# Fitting an antibody to a streptococcal nucleotidyltransferase domain

An isoleucine projects from a helix of the target, a nucleotidyltransferase domain protein from *Streptococcus*, into the heavy-chain loops of an antibody Fv. The trials below vary that antibody, comparing each variant with the parent, the best design so far. None of these antibodies has been made or assayed, and all structures and binding effects are predictions.

Target sequence: MVYTIDQIKEKIVPIAKQYDLSKIYLFGSYARGEADEKSDVDIALELEDDSIYFDVYGRLLTIFDGNIDILLVSDLLSPKTNIGKLVKKNFLNDREVIYEKSIS

Starting antibody: VH: EVQLVQSGAEVKKPGSSVKVSCKASGGTFSNLVFSWVRQAPGQGLEWMGGIVVAYDVANYAQKFQGRVTITADESTSTAYMELSSLRSEDTAVYYCARAKFVSEVLIPESWGQGTLVTVSS VL: NFMLTQPHSVSESPGKTVTISCTRSSGNILGNYVYWYQQRPGSAPTTVIYRYTMRPSGVPDRFSGSIDSSSNSASLTISGLKTEDEADYYCQSSDYRRGVLVFGGGTKLTVL

Here is the predicted structure of the unmutated complex.
């Protein structure tokens, strides 16, 4: 299945509000407009409190039927390997904000 | 579908090196990700490292850091794994696999036929 | 690093159901995908389950994967066992934050 970006947002926003998430990025093939039926949705969570990561992960994994990769922005920006350094570079070039908490 | 064909079995002496090839057909080679996994006789699977061809950059398992070199040659659509300073405990079947890149991990999804490397004096 | 513990062997009769466990020693199995590989004698491994529960094309629906986050474990279930299912089975999981990939010790399935 190939999601539209609006479909991805519709699935993510309720979870983002429930857990009071700060910001969610889309990246990878979906952000580049290159996704096909074999592509996973690549998202990165910007969290102030990483303790909720696994709860959010489980909820999103179910909603996307496992066709999603969910990463932390803090991990993406702090790579441990040479491949990770290139993923960081590509994330910074490709990323698109799909959710941002309103400041009131 | 991508097909992987590995080079033939090798017999090596301790202290030497081996370079196993993994030729890919089907798909676009520069889009591929490879993992290398070995299996000693009667033992389980052990991840050695892998490469993202598009980046021409490899990751290695800590156990093999410094002894293993993983490369790719787009002109021949072939990935390579070279293991140096061979010991008898390096006797194993060496598999290449087309992998999926998830975060910094290169997860095997479809496997070549394997290459037996025997290290004996 | 963490370990993935599997039973050394399991056996069951054709037509029956078997479940192979895969328990993670540290870190959380949730958030770190589990894959299952089948390896018949003399052959390369093949993927039978990816991302906890998903079957690749061509894998029969009698193969299923599950997780239990409370016991920090994953399971492969094979129903309607056939003699062709006799193989070694490996689970695999990761620590994505550390870039670590680990295989379980493997389980030999014998079908009477």
């Amino acid at each position: 299945m190939v999601y539209t970006i609006d479909q991805i947002k519709e699935k993510i926003v309720p979870i983002a509000k429930q857990y009071d998430l700060s910001k969610i990025y889309l990246f990878g093939s979906y952000a580049r407009g290159e996704a096909d039926e074999k592509s996973d949705v690549d998202i990165a969570l910007e969290l102030e409190d990483d303790s909720i990561y696994f709860d959010v992960y489980g909820r999103l994994l179910t909603i996307f039927d496992g066709n999603i990769d969910i990463l932390l922005v803090s991990d993406l920006l702090s790579p441990k390997t040479n491949i990770g350094k290139l993923v960081k570079k590509n994330f910074l070039n490709d990323r698109e904000v799909i959710y941002e908490k309103s400041i009131s | 579908e991508v097909q992987l064909v590995q080079s033939g079995a090798e017999v090596k002496k301790p202290g030497s090196s081996v370079k196993v090839s993994c030729k890919a057909s089907g798909g676009t080679f520069s889009n591929l990700v490879f993992s290398w996994v070995r299996q000693a006789p009667g033992q389980g699977l052990e991840w050695m490292g892998g490469i993202v061809v598009a980046y021409d950059v490899a990751n290695y398992a800590q156990k093999f850091q410094g002894r293993v070199t993983i490369t790719a040659d787009e002109s021949t659509s072939t990935a390579y794994m070279e293991l140096s300073s061979l010991r008898s405990e390096d006797t194993a079947v060496y598999y290449c696999a087309r992998a999926k890149f998830v975060s910094e991990v290169l997860i095997p999804e479809s496997w070549g036929q394997g290459t037996l490397v025997t290290v004996s004096s | 690093n963490f370990m993935l513990t599997q039973p050394h062997s399991v056996s069951e009769s054709p037509g029956k159901t078997v479940t192979i466990s895969c328990t993670r020693s540290s870190g959380n199995i949730l958030g770190n995908y589990v894959y299952w590989y089948q390896q018949r004698p003399g052959s390369a491994p093949t993927t039978v389950i990816y991302r906890y529960t998903m079957r690749p094309s061509g894998v029969p629906d009698r193969f299923s994967g599950s997780i239990d986050s409370s016991s920090n474990s994953a399971s492969l279930t094979i129903s309607g066992l056939k003699t062709e299912d006799e193989a070694d089975y490996y689970c695999q999981s990761s620590d994505y934050r550390r870039g670590v990939l680990v295989f379980g010790g493997g389980t030999k399935l014998t079908v009477l």

Numbering is sequential along each chain, rather than following an antibody scheme.

## Trial 1: Heavy-chain Phe101Leu

Heavy-chain Phe101Leu, in CDR-H3, is predicted to improve binding. Phenylalanine lies against target Ile83 and Val87, whereas leucine reaches only Ile83. Heavy-chain Ser103 gains contact with target Leu71, but heavy-chain Tyr55 loses its hydrogen bond to target Asn90, and heavy-chain Val57 leaves target Leu86. These mixed changes do not explain the gain. The variant becomes the parent.

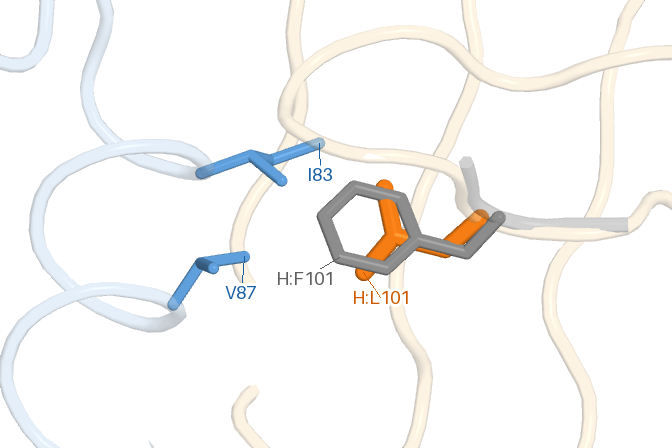
Heavy-chain Phe101Leu beside target Ile83 and Val87, with the old side chain gray, the new one orange and target residues blue. These views use one predicted model apiece and draw its polar contacts as dashes; the text counts only contacts that most of the models share.

## Trial 2: Heavy-chain Tyr55Phe

With heavy-chain Tyr55Phe, in CDR-H2, predicted binding is essentially unchanged. Without its hydroxyl, the ring touches target Ile83 and Val87 as well as Leu86. Light-chain contacts with target Tyr57 and Leu61 are lost, perhaps offsetting the added packing. The parent keeps tyrosine.

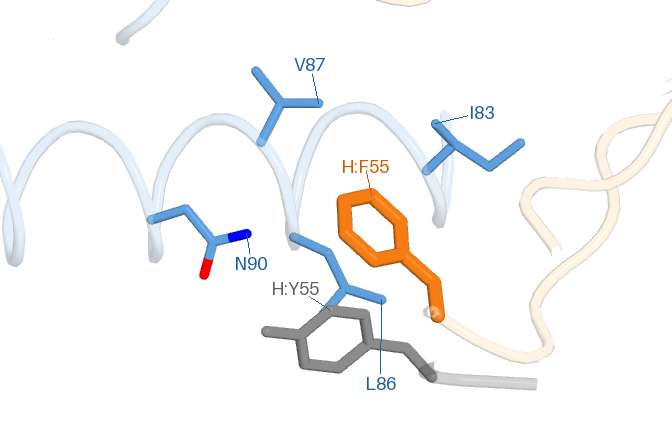
Heavy-chain Tyr55Phe with target Ile83, Leu86, Val87 and Asn90.

## Trial 3: Heavy-chain Glu104Met

The CDR-H3 swap heavy-chain Glu104Met scores above the parent. Glutamate hydrogen-bonds to the target loop at Lys80 and Thr81, while methionine settles against helical Leu76, Gly84 and Val87. A flexible, uncharged side chain probably suits this nonpolar patch better.

Elsewhere, light-chain Tyr96 engages target Leu71 and Asp75, and heavy-chain Lys100 hydrogen-bonds to the backbone of target Lys38, although heavy-chain Leu101 loses target Ile83. The swap is kept.

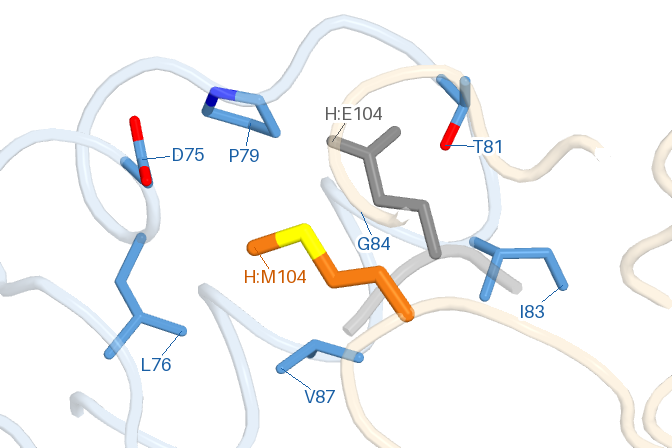
Heavy-chain Glu104Met among target Leu76, Thr81, Gly84 and Val87.

## Trial 4: Light-chain Arg51Leu and Met54Leu

When light-chain Arg51Leu and Met54Leu are combined in CDR-L2, predicted binding is far weaker. In the parent, the arginine forms a salt bridge with target Asp40, and the methionine only grazes target Asp65. The variant cannot be placed reliably on the target, so its contacts are unknown. Losing the charge pair is a plausible cause, but neither swap is tried alone. Both are dropped.

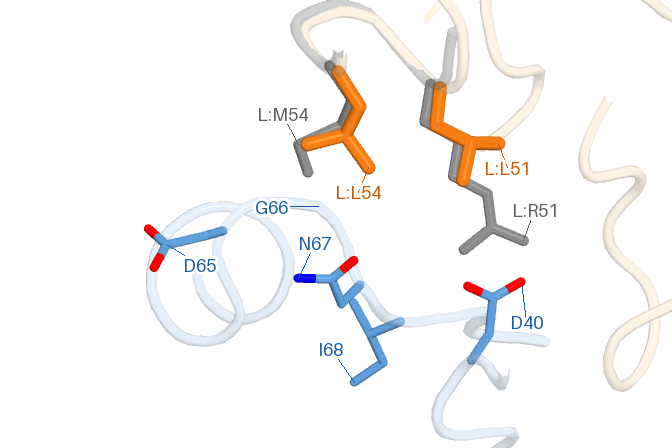
Light-chain Arg51Leu and Met54Leu, overlaid on the parent's pose, near target Asp40 and Asp65.

## Trial 5: Heavy-chain Val57Tyr and light-chain Asn28Gln

Heavy-chain Val57Tyr in CDR-H2 and light-chain Asn28Gln in CDR-L1 together score below the parent. Tyrosine keeps valine's contact with target Asn82 but trades Ile83 for Leu86. Glutamine, like asparagine, rests against target Phe54. The bulky ring may fit the helix less well, though either swap could be responsible. Neither is retained.

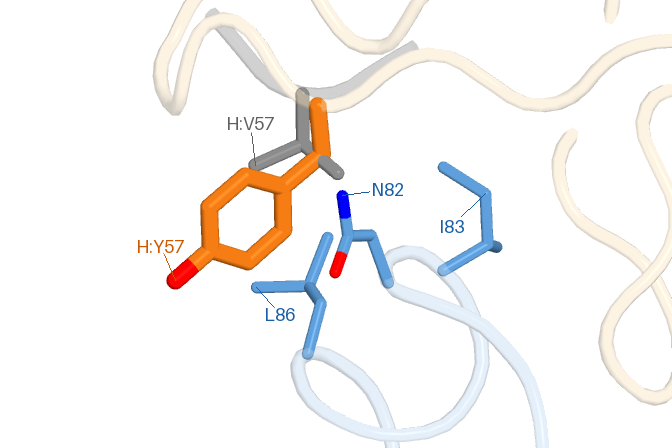
Heavy-chain Val57Tyr with target Asn82, Ile83 and Leu86.

## Trial 6: Light-chain Arg97Lys

Light-chain Arg97Lys, in CDR-L3, scores about level with the parent. Both side chains lie against target Asp75 and form a salt bridge with it, so the shape of the positive group seems to matter little. The parent stands.

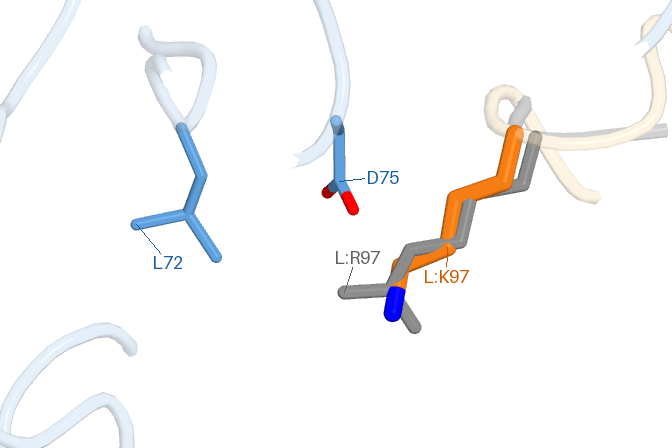
Light-chain Arg97Lys near target Leu72 and Asp75.

## Trial 7: Heavy-chain Ser103Thr and light-chain Asn28Gly

Pairing heavy-chain Ser103Thr in CDR-H3 with light-chain Asn28Gly in CDR-L1 is predicted to impair binding. Serine hydrogen-bonds to target Asp69 through both backbone and side chain, whereas threonine simply sits against Asp69 and Leu71 on that strand. Glycine gives up asparagine's contact with target Phe54. Either loss could matter, and the pair is discarded.

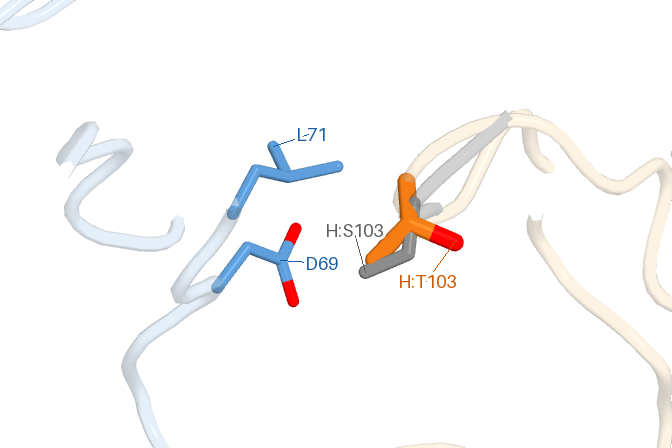
Heavy-chain Ser103Thr beside target Asp69 and Leu71.

## Trial 8: Heavy-chain Ala58Ser

Heavy-chain Ala58Ser, in CDR-H2, leaves predicted binding about the same. Either residue only brushes target Asn82, so the added hydroxyl appears to have little to engage. Alanine stays.

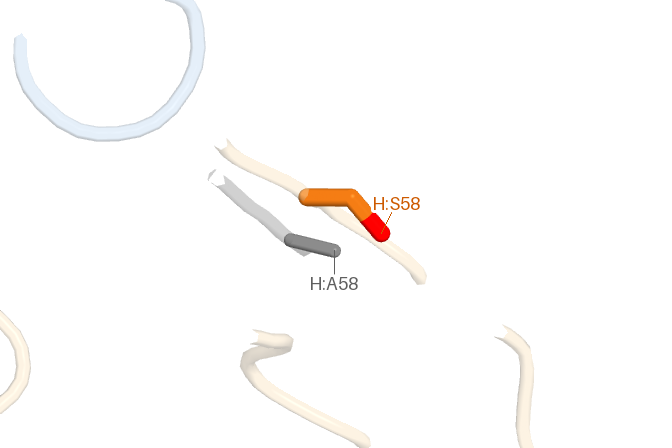
Heavy-chain Ala58Ser, with no target residue close enough to be drawn.

## Trial 9: Light-chain Arg97Asn and Arg98Asp

With light-chain Arg97Asn and Arg98Asp, both in CDR-L3, predicted binding is stronger. Asparagine replaces the salt bridge to target Asp75 with a hydrogen bond and also touches target Lys80. Light-chain Arg98 holds a positive charge near that same lysine, whereas aspartate forms a salt bridge with it. Turning repulsion into attraction is a likely benefit, although the swaps are not separated.

Further contacts appear nearby: heavy-chain Met104 with target Leu71, light-chain Tyr52 with target Tyr57, and light-chain Tyr96 with the backbone of target Leu72. Both swaps carry forward.

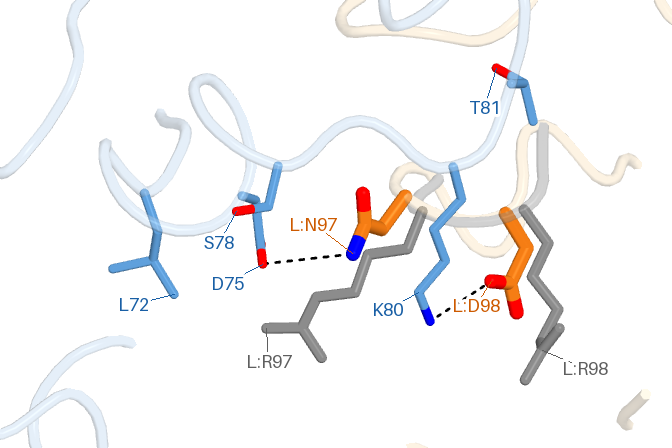
Light-chain Arg97Asn and Arg98Asp with target Leu72, Asp75 and Lys80.

## Trial 10: Heavy-chain Tyr55His

Heavy-chain Tyr55His scores roughly even with the parent. Histidine preserves this CDR-H2 position's contact with target Leu86. Together with the phenylalanine variant, this suggests that several rings serve similarly here. The swap is not adopted.

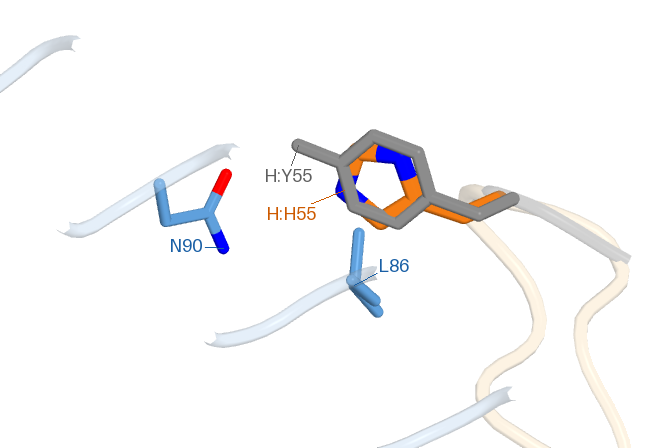
Heavy-chain Tyr55His near target Leu86 and Asn90.

## Trial 11: Light-chain Met54Lys

Light-chain Met54Lys, in CDR-L2, is predicted to improve binding. Methionine scarcely reaches target Asp65 and Asn67. Lysine forms a salt bridge with Asp65, hydrogen-bonds to its backbone and lies against neighboring Gly66. Its charged tip apparently gives this acidic loop a partner that methionine cannot supply. Lysine joins the parent.

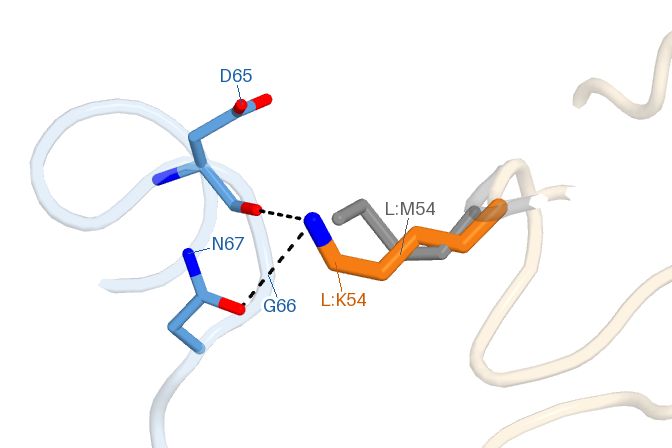
Light-chain Met54Lys beside target Asp65, Gly66 and Asn67.

## Trial 12: Light-chain Tyr96Phe

After light-chain Tyr96Phe, in CDR-L3, predicted binding is reduced. The ring still meets target Leu71, but the hydrogen bonds to target Asp75 and the Leu72 backbone disappear. Heavy-chain Ser103 and Met104 also lose target Leu71, and light-chain Tyr52 loses target Tyr57, suggesting that the hydroxyl helps seat the wider interface. Tyrosine remains.

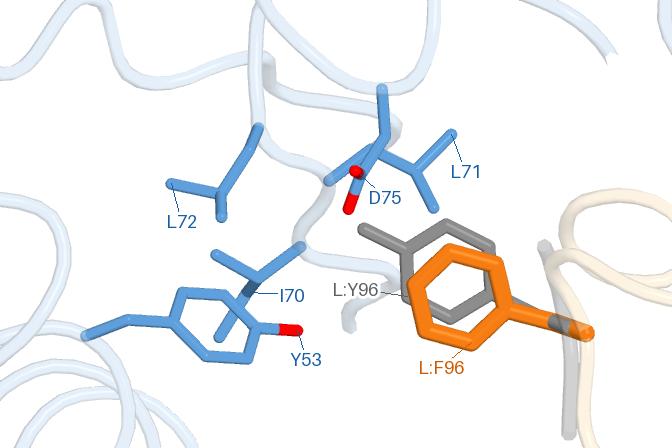
Light-chain Tyr96Phe with target Leu71, Leu72 and Asp75.

## Trial 13: Heavy-chain Lys100Arg

Heavy-chain Lys100Arg, in CDR-H3, leaves predicted binding effectively unchanged. Arginine keeps the salt bridge to target Asp40 and adds a hydrogen bond to the backbone of target Lys38. The shared charge may matter more than the extra bond. The parent retains lysine.

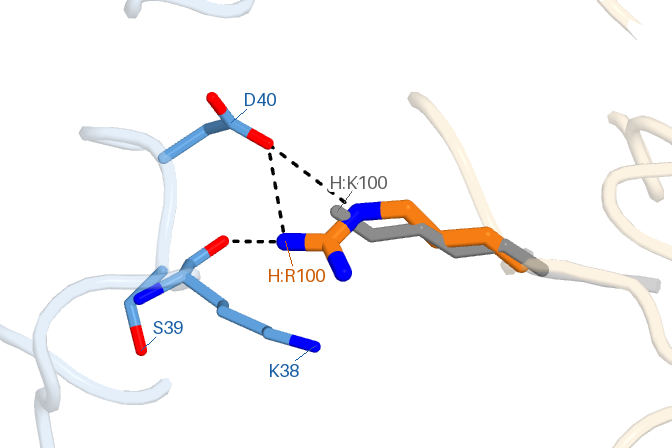
Heavy-chain Lys100Arg near target Lys38, Ser39 and Asp40.

## Trial 14: Light-chain Gly99Gln

The CDR-L3 swap light-chain Gly99Gln scores below the parent. Glycine hardly meets target Thr81, while glutamine hydrogen-bonds to it and touches target Ile83. However, heavy-chain Met104 loses target Gly84, and light-chain Asn97 loses target Lys80. The larger residue may make its contacts at its neighbors' expense, and it is rejected.

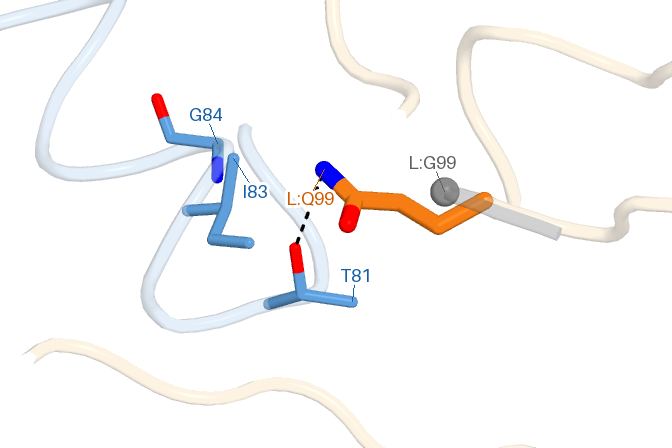
Light-chain Gly99Gln with target Thr81, Ile83 and Gly84.

## Trial 15: Light-chain Tyr52Val

Light-chain Tyr52Val, in CDR-L2, is predicted to impair binding. Tyrosine leans on Tyr57 and Leu61 of a target helix. Valine makes no lasting target contact, probably because it is too short to span the gap. The swap is set aside.

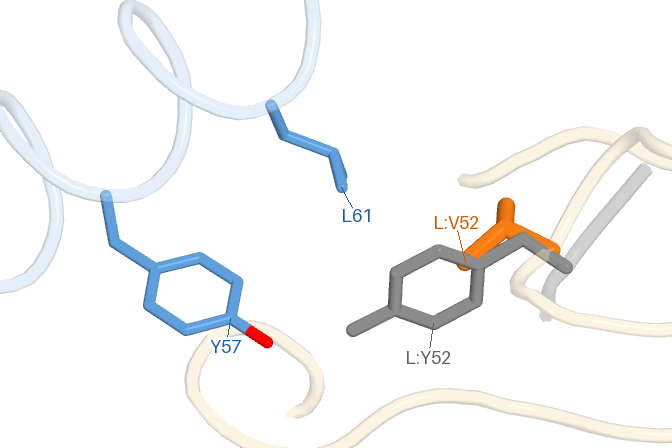
Light-chain Tyr52Val opposite target Tyr57 and Leu61.

## The resulting antibody

The best design is the parent established in trial 11, carrying heavy-chain Phe101Leu and Glu104Met with light-chain Arg97Asn, Arg98Asp and Met54Lys. It scores far above the starting antibody, and its interface is predicted with confidence.

Final antibody: VH: EVQLVQSGAEVKKPGSSVKVSCKASGGTFSNLVFSWVRQAPGQGLEWMGGIVVAYDVANYAQKFQGRVTITADESTSTAYMELSSLRSEDTAVYYCARAKLVSMVLIPESWGQGTLVTVSS VL: NFMLTQPHSVSESPGKTVTISCTRSSGNILGNYVYWYQQRPGSAPTTVIYRYTKRPSGVPDRFSGSIDSSSNSASLTISGLKTEDEADYYCQSSDYNDGVLVFGGGTKLTVL

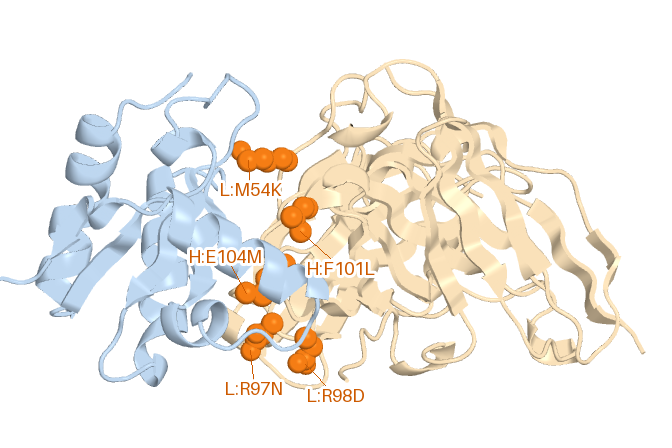
The final complex, with the target pale blue, the antibody pale orange and side chains that differ from the start as orange spheres.

## What this target wants from a binder

Around target Ile83, the predictions favor mostly nonpolar packing: heavy-chain Val52 and Val57 against the helix, and heavy-chain Met104, in preference to glutamate, against target Leu71, Leu76, Gly84 and Val87. Heavy-chain Asn59 adds hydrogen bonds, while heavy-chain position 55 accepts tyrosine, phenylalanine or histidine. At target Tyr57 and Leu61, the large ring of light-chain Tyr52 is favored over valine.

Along the target's loops, the favored design supplies opposite charges. Light-chain Arg51 and heavy-chain Lys100, for which arginine also serves, face target Asp40. Light-chain Lys54 meets target Asp65, and light-chain Asp98, introduced with Asn97, meets target Lys80.

The predictions argue against removing the hydroxyl of light-chain Tyr96 or enlarging light-chain Gly99 to glutamine. Less certainly, because the evidence comes from paired swaps, they discourage losing the charge of light-chain Arg51, placing a positive charge beside target Lys80, enlarging heavy-chain Val57 or Ser103, and replacing light-chain Asn28.